# Fitting an antibody to an exported protein of Halobacteriovorax marinus

The target is an exported protein from Halobacteriovorax marinus, or possibly one domain of it. The binder is an antibody Fv with a heavy chain (HC) and a light chain (LC).

Target sequence: MKTSLILLLLSFNTFAGKYVPVSEVPKNVNATIQNYFPESKIQAAELEKKFGANVYELKVKYKDILLEIEVNENGKLRDLELER

Starting design: VH: QVQLVQSGAEVKKPGSSVKVSCKASGGTIRNSRISWVRQAPGQGLEWMGWILTISGATNYAQKFQGRVIITADESSNTAYMELNSLKSEDTAVYYCAKRDLRVKKTSSRGPSEIIEIWGQGTMVTVSS VL: DIVLTQTPLSLPVSLGDQASISCRSSQSLLDGDYVSYFHWYLQKPGQSPKLLIYKISNRASGVPDRFSGSGSGTDFTLKISRVEAEDLGVYFCSQSEFLKIITFGAGTKLELK

This is the structural model for those sequences.
């Protein structure tokens, strides 16, 4: 992760995440996404520790809608937001 | 301001079905989680299930799995809960509750505000 | 299955009293966002339930600051610093795993002595 001023302005995120290739998102996490949003595409993934757990923070395209979805490494969905 | 208006009270016989409607006014059911919760006379709240209107995905409490069907129709701005094979124990007030999905702002991961609106309730009486 | 146990089930008060309602979870709610999905509801007489406190300690829109929530793990508390007539009714604690099950406590009836 770059610690540039631009990243600070864009995210307000105080948690340092580690980007992972979409191909490395675990099968159970992918299954959770497909269960709730069939035929969606994960466009980006970060792996973070939150609240004592490893969490995947996913940017997901579902039809014409962009979603921000958090999924535990055990496959449980934690949070969901619309990106606009 | 958003309001949820539910269909009127119903009297049903055992073995029949009921379908309760929940219409939003002053807003949309789009991009929402719609939950159904019931309350038997003098009792507490019992969650039955929910629907994510964006995808149509549902989740039902194990107790109601196989008897409850929750749907949403964006064109009529209405959600529905159908409960089949009614028993006298199903006598209750049935509520819908709407929780909007939050729109991400420029900040990344602060706690999301929860806004939740409840319908007025629908009394369903199951008796011989 | 998670069971939420509220105490007391009935809480008689005089107007102006401080009130405290407890909710205990049968399992720890320390799984991050699931702890954040612990809520309090108020059902006034003849009305639908309304969200009062969300994610342990955040007041819903329009809820006066005399209401506060706290807790972690298995033990959660709702406090009312000075009870007013409009606060009477039944208080329910609730937990939810996002997109899974929702559980309610049995309720605490706040009523006049």
């Amino acid at each position: 992760m770059k610690t540039s001023l631009i990243l600070l302005l864009l995210s307000f995120n105080t948690f340092a995440g580690k980007y992972v290739p979409v191909s490395e998102v675990p099968k159970n996490v992918n299954a959770t996404i497909q269960n709730y949003f069939p035929e969606s595409k994960i466009q980006a993934a970060e792996l973070e520790k939150k609240f004592g757990a490893n969490v995947y923070e996913l940017k997901v395209k579902y039809k014409d809608i962009l979603l921000e979805i958090e999924v535990n490494e055990n496959g449980k969905l934690r949070d969901l937001e619309l990106e606009r | 301001q958003v309001q949820l208006v539910q269909s009127g009270a119903e009297v049903k016989k055992p073995g029949s079905s009921v379908k309760v409607s929940c219409k939003a006014s002053g807003g949309t059911i789009r991009n929402s989680r719609i939950s159904w919760v019931r309350q038997a006379p003098g009792q507490g709240l019992e969650w039955m299930g929910w629907i994510l209107t964006i995808s149509g995905a549902t989740n039902y409490a194990q107790k109601f799995q196989g008897r409850v069907i929750i749907t949403a129709d964006e064109s009529s701005n209405t959600a529905y809960m159908e409960l089949n094979s009614l028993k006298s124990e199903d006598t209750a007030v049935y509520y819908c509750a709407k929780r909007d999905l939050r729109v991400k702002k420029t900040s990344s991961r602060g706690p999301s505000e929860i806004i939740e609106i409840w319908g007025q309730g629908t009394m369903v009486t199951v008796s011989s | 299955d998670i069971v939420l146990t509220q105490t007391p089930l009935s809480l008689p008060v005089s107007l102006g009293d401080q009130a405290s309602i407890s909710c205990r979870s049968s399992q720890s709610l320390l799984d991050g966002d699931y702890v954040s999905y612990f809520h309090w509801y108020l059902q006034k007489p003849g009305q639908s339930p309304k969200l009062l406190i969300y994610k342990i300690s955040n007041r819903a829109s329009g809820v006066p600051d005399r209401f506060s929530g706290s807790g972690s793990g298995t033990d959660f508390t709702l406090k009312i610093s000075r009870v007013e007539a409009e606060d009477l009714g039944v208080y329910f604690c609730s937990q939810s795993e996002f997109l899974k099950i929702i559980t309610f406590g049995a309720g605490t009836k706040l009523e006049l002595k």

All structures and binding effects described here are computed, not measured. Numbering runs sequentially along each chain, and residues without an HC or LC label belong to the target.

The starting design lies along the target strand from R78 to E83. In CDR-H3, HC R102 and HC K104 form backbone hydrogen bonds with L82, while HC L101 rests against L80 and L82. CDR-H2 covers the helix residue Y36 and neighbouring F37. In CDR-L3, LC F98 spans L77 through L80 and LC E97 pairs with K76. This design is the first lead, and each new design is built from the current lead and compared with it.

## Design 1

With HC L52→M, HC R102→W and LC Y34→E, predicted binding is weaker. In the lead, HC L52 of CDR-H2 grazes Y36, HC R102 bonds to the L82 backbone, and LC Y34 of CDR-L1 leans on K76. The variant cannot be placed reliably, so the cause is unresolved.

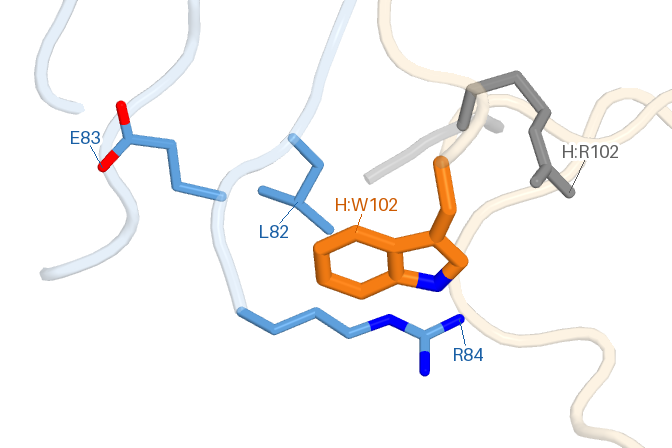
HC R102→W near target L82, E83 and R84, with the old side chain gray, the new one orange and target residues blue. Here and below, any dashes link polar atoms that lie close in one sampled model; the text follows the consensus of the predictions, so the two can differ.

## Design 2

HC T106→I and HC S108→K are together predicted to be harmless, with no clear gain. Neither CDR-H3 position touches the target consistently before or after, which probably explains the tolerance, although the antibody moves and CDR-H2 loses contacts with Y36 and F37. The lead is unchanged.

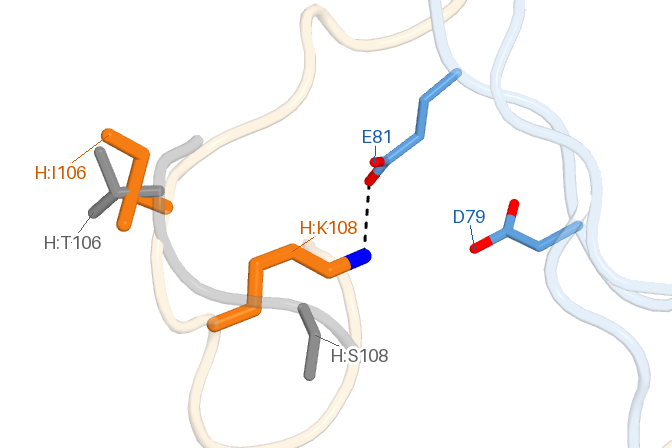
HC S108→K and HC T106→I with target D79 and E81, the old binder superimposed on the new pose.

## Design 3

Predicted affinity decreases sharply with HC A57→I, HC L101→P and HC T106→R. HC A57 in CDR-H2 had touched Y36, and HC L101 had covered L80 and L82. No dependable complex emerges. Proline may distort the backbone just before the segment that bonds to L82.

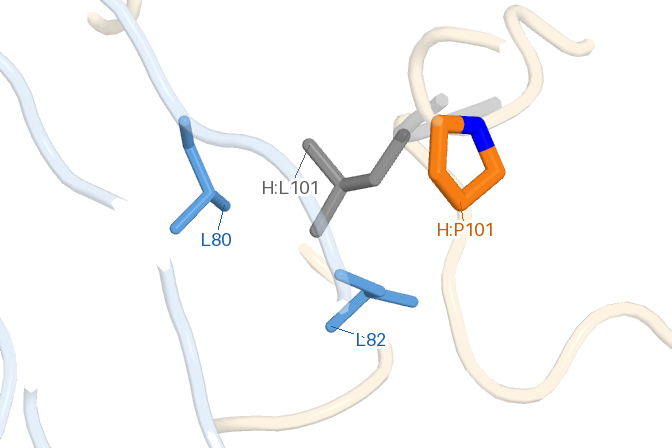
HC L101→P beside target L80 and L82.

## Design 4

The combination of HC I54→T, HC V103→G and LC F98→P is predicted to be very harmful. Each substitution shrinks a nonpolar contact residue: HC I54 of CDR-H2 against F37 and I65, HC V103 against L82, and LC F98 against L77 through L80. Lost hydrophobic burial is a plausible cause, though the new binding mode is uncertain.

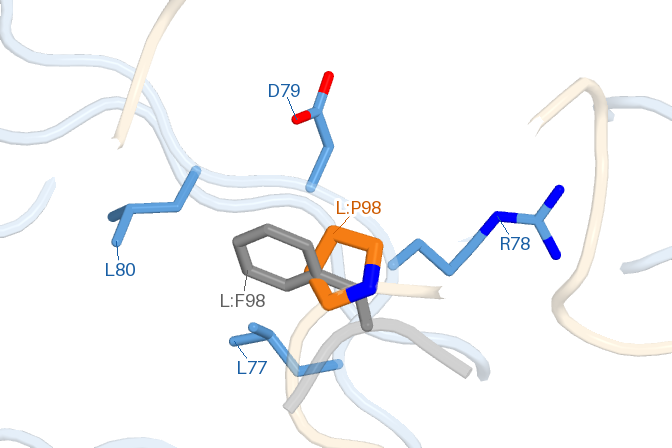
LC F98→P beside target L77 through L80, the variant superimposed on the earlier pose.

## Design 5

For LC D31→E and LC F98→Y, predicted binding is stronger. LC Y98 leaves L77 but keeps its ring against R78 through L80 and gains a hydrogen bond to the L80 backbone. In CDR-L1, LC E31 just reaches F51, where aspartate had no lasting contact. The antibody resettles, and HC R102 gains a salt bridge to E81. Either substitution could be responsible, and both enter the current lead.

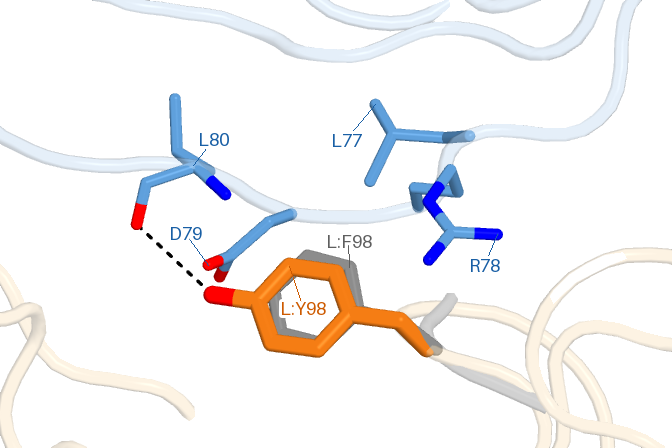
LC F98→Y beside target L77, R78, D79 and L80.

## Design 6

HC L101→G, HC R102→Q and LC Y98→Q make predicted binding much weaker. They remove the leucine against L80, the charge that pairs with D79 and E81, and the ring over the strand. These losses may compound, but no trustworthy structure is available to show it.

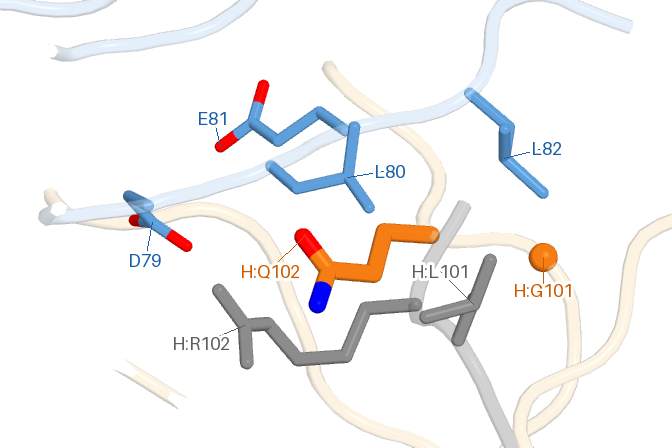
HC R102→Q and HC L101→G along target D79 through L82.

## Design 7

Combining HC I54→E, HC V103→I and LC Y98→W greatly decreases predicted affinity. The complex is poorly defined. Glutamate would put a charge against nonpolar F37 and I65, while tryptophan may be too bulky for the site over R78 through L80. Isoleucine only modestly enlarges the side chain facing L82 and R84.

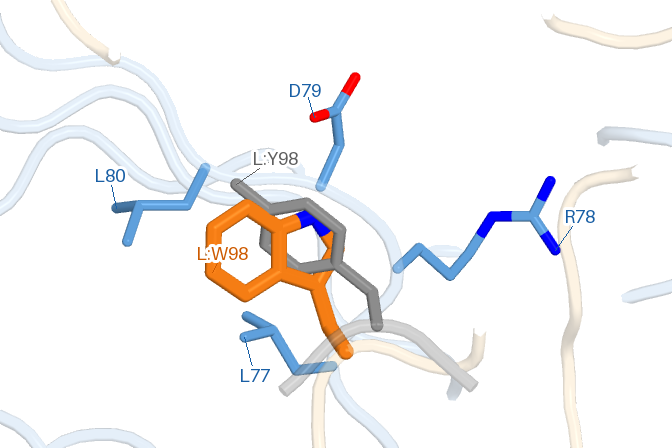
LC Y98→W beside target L77 through L80.

## Design 8

HC A57→F, HC V103→M and LC D33→S are jointly predicted to be harmful. The larger heavy-chain residues find no new partners: HC F57 still meets Y36, and HC M103 meets L82 and R84. In CDR-L1, LC S33 replaces glancing contacts with backbone hydrogen bonds to N72 and N74. That gain may be outweighed as HC W50 leaves Y36 and HC K104 loses its packing against E81.

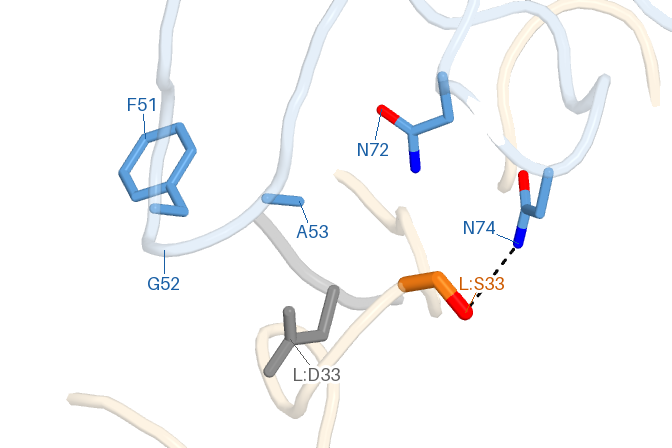
LC D33→S near target F51, A53, N72 and N74.

## Design 9

Predicted binding is weaker with HC L52→D, HC L101→I and HC R102→Q. HC I101 keeps the L80 contact, but HC D52 gives up its own and only skims F37. HC Q102 retains the backbone bond to L82 without the salt bridges to D79 and E81, and CDR-H2 loosens from Y36 and Y62. Backbone pairing apparently cannot offset these side-chain losses.

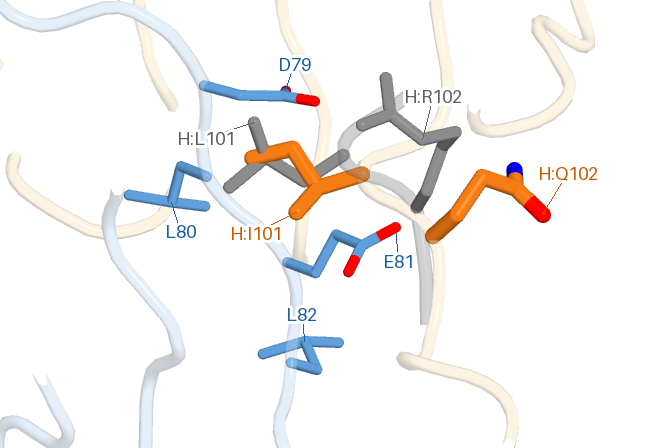
HC R102→Q and HC L101→I along target D79 through L82.

## Design 10

With HC V103→I, LC D33→Y and LC Y98→R, predicted affinity decreases steeply. LC Y33 gains contacts with A53 and N72 through N74. However, HC I103 loses R84 and only brushes L82, while LC R98 abandons D79 and L80 to graze L77 and R78. New contacts at the rim seem a poor trade for those along the strand.

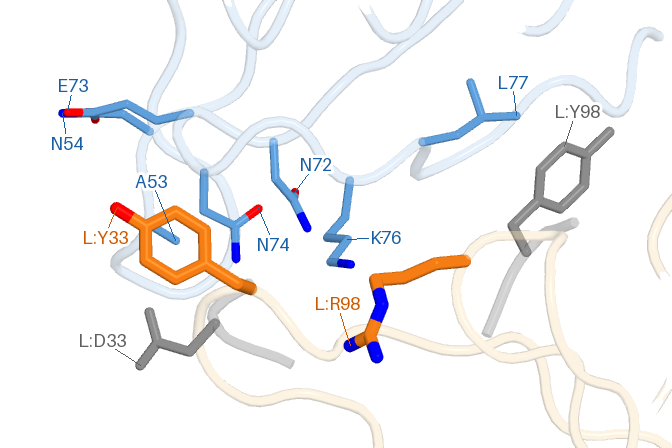
LC Y98→R and LC D33→Y near target A53, N72, N74, K76 and L77.

## Design 11

The set HC N59→D, HC L101→G and LC L99→G is predicted to be harmful. In CDR-H2, HC D59 turns a faint contact with Y36 into a hydrogen bond. LC G99 in CDR-L3 loses L77 and its backbone bond to Y36. HC G101 leaves L80 and bonds to the L82 backbone, while HC K104 loses that bond and HC R102 loses its E81 salt bridge. The two leucines probably supply both packing and loop shape.

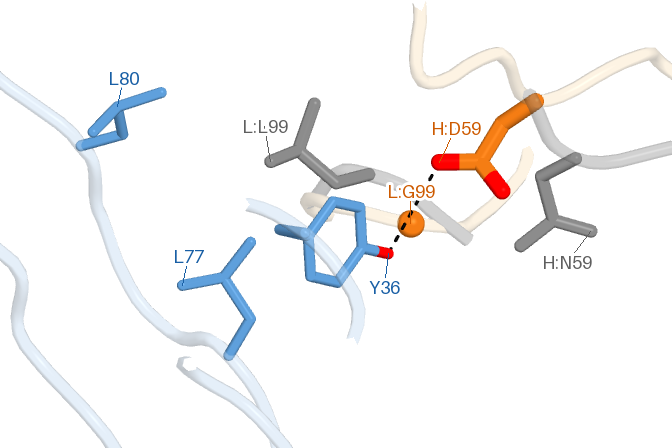
LC L99→G and HC N59→D near target Y36, L77 and L80.

## Design 12

HC N31→W, HC R102→W and LC Y98→N give weaker predicted binding. In CDR-H1, HC W31 adds I65 to its L82 contact. HC W102 lies against L82 and R84, forfeiting the arginine's salt bridges and backbone bond, and LC N98 only skims K76 and L77. The antibody moves and HC K104 leaves E68. Added aromatic bulk appears not to replace matched charges and the ring over the strand.

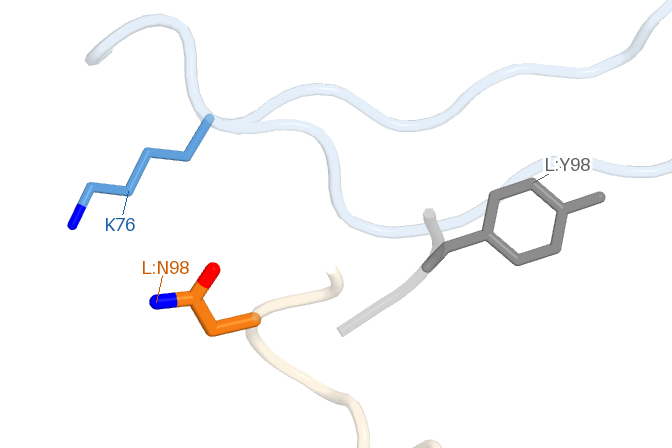
LC Y98→N near target K76, the old binder superimposed on the new pose.

## Design 13

Predicted affinity increases with HC N31→D, HC A57→K and LC Y98→F. HC D31 stays against L82 and adds a salt bridge to R84. HC K57 keeps Y36 and reaches far enough to hydrogen-bond with N35. LC F98 gives up the bond to L80 but regains L77, suggesting that the ring matters more than the hydroxyl. All three substitutions join the current lead.

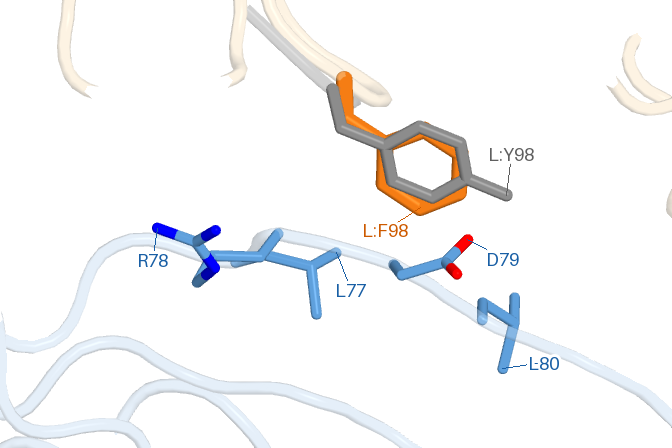
LC Y98→F beside target L77 through L80.

## Design 14

For HC D31→G, HC S55→F and LC F98→L, predicted binding is far weaker. HC G31 loses the R84 salt bridge. In CDR-H2, HC F55 gains I65 but lacks the serine's hydrogen bond to the Y36 backbone, and LC L98 no longer covers R78. As the antibody repositions, HC K57 leaves N35. The damage may therefore be spread across several loops.

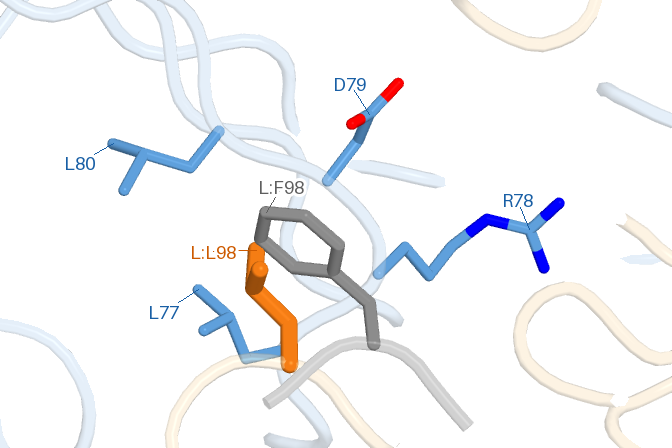
LC F98→L beside target L77 through L80.

## Design 15

Together, HC S55→W, HC V103→Y and LC L99→A are predicted to be very harmful. HC W55 trades Y36 and F37 for K63, I65 and L67. HC Y103 turns from R84 to E81 and bonds to the L82 backbone, while LC A99 keeps its packing but loses its bond to Y36. The large rings may displace the antibody, which loses the HC D31 salt bridge and the HC K57 bond to N35.

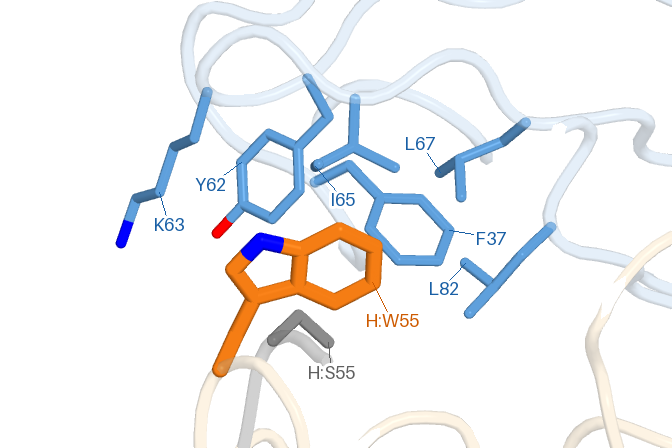
HC S55→W near target F37, Y62, K63, I65 and L67, the old binder superimposed on the new pose.

## Design 16

HC K104→R, LC Y34→G and LC V35→K are predicted to be helpful as a group. HC R104 keeps the E68 salt bridge, exchanges E83 for E81 and extends backbone bonding to R84, despite remaining near positively charged K59. LC G34 surrenders the tyrosine's contacts with R78. Next to it in CDR-L1, LC K35 replaces an unengaged valine, pairing with E70 and D79 and bonding to R78 through its backbone. Better charge matching likely contributes, and this design becomes the current lead.

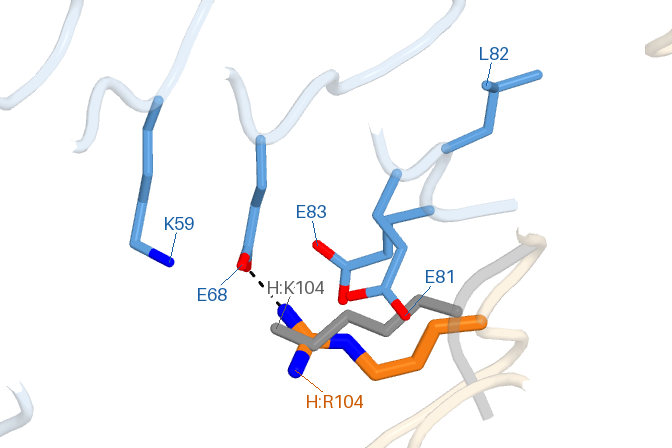
HC K104→R among target K59, E68, E81, L82 and E83.

## Design 17

With HC L52→R, LC D33→S and LC F98→L, predicted affinity decreases greatly. The substitutions put a charge where leucine met F37, remove a salt bridge that LC D33 now makes with R78, and take away the ring over the strand. Any of these could matter, since the variant has no reliable placement.

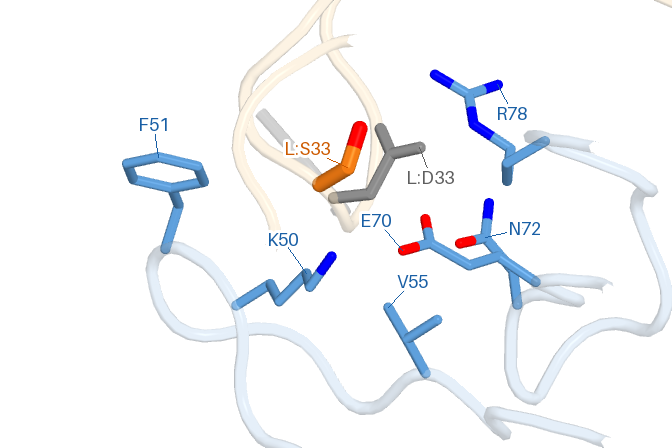
LC D33→S near target F51, E70, N72 and R78.

## Design 18

Predicted binding is much weaker for HC L52→Q, HC K105→L and LC F98→L. Again the complex is unresolved. HC K105 in CDR-H3 only grazed R84, so the likelier causes are a polar residue facing F37 and the loss of the aromatic ring.

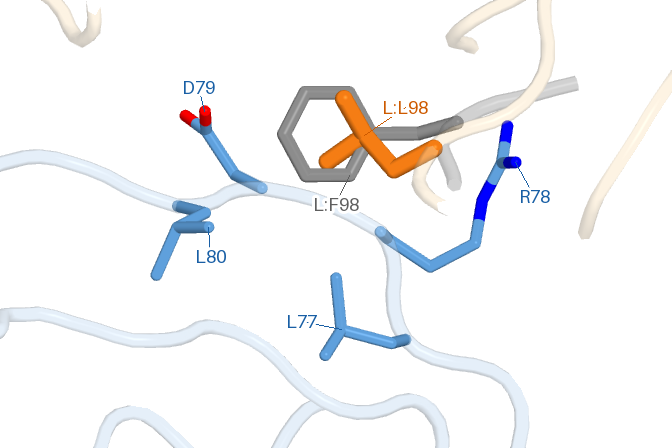
LC F98→L against target L77, R78, D79 and L80.

## The resulting design

Design 16 is the best overall, with a confidently modelled interface and much stronger predicted binding than the start. It carries HC N31→D, HC A57→K, HC K104→R, LC D31→E, LC Y34→G and LC V35→K.

Final design: VH: QVQLVQSGAEVKKPGSSVKVSCKASGGTIRDSRISWVRQAPGQGLEWMGWILTISGKTNYAQKFQGRVIITADESSNTAYMELNSLKSEDTAVYYCAKRDLRVRKTSSRGPSEIIEIWGQGTMVTVSS VL: DIVLTQTPLSLPVSLGDQASISCRSSQSLLEGDGKSYFHWYLQKPGQSPKLLIYKISNRASGVPDRFSGSGSGTDFTLKISRVEAEDLGVYFCSQSEFLKIITFGAGTKLELK

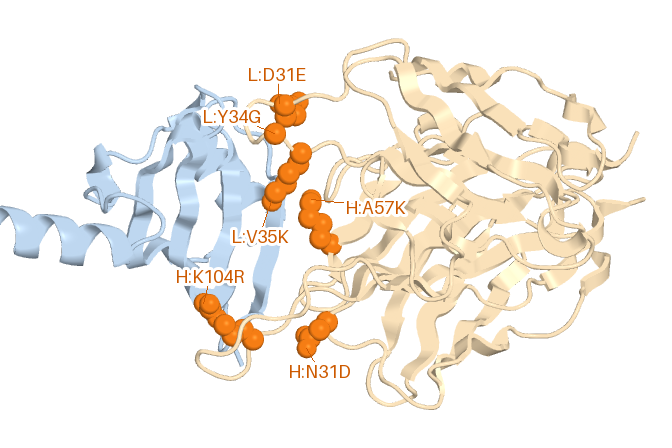
The final complex, with the target pale blue, the binder pale orange and side chains that differ from the start as orange spheres.

## What this target wants

No substitution was tested alone, so these preferences are inferred from combinations. The predictions favor a binder that follows the strand from R78 to R84, with HC 102 and HC 104 hydrogen-bonding to its backbone.

They favor positive side chains at HC 102, HC 104 and LC 35, facing E68, E70, D79 and E81. Acidic side chains suit the flanks: HC 31 against R84, LC 31 and LC 97 against K76, and LC 33 against R78.

For packing, they favor phenylalanine or tyrosine at LC 98, leucine at HC 101 against L80 and L82, and leucine at LC 99 against Y36 and L77. Near F37, aliphatic residues suit HC 52 and HC 54. Serine at HC 55 and lysine at HC 57 complete the contact around Y36.

The predictions argue against polar or charged residues facing F37, large rings at HC 55, loss of the HC 102 charge, and glycine or proline in place of the packing residues. Every replacement of LC 98 other than phenylalanine or tyrosine accompanies weaker predicted binding.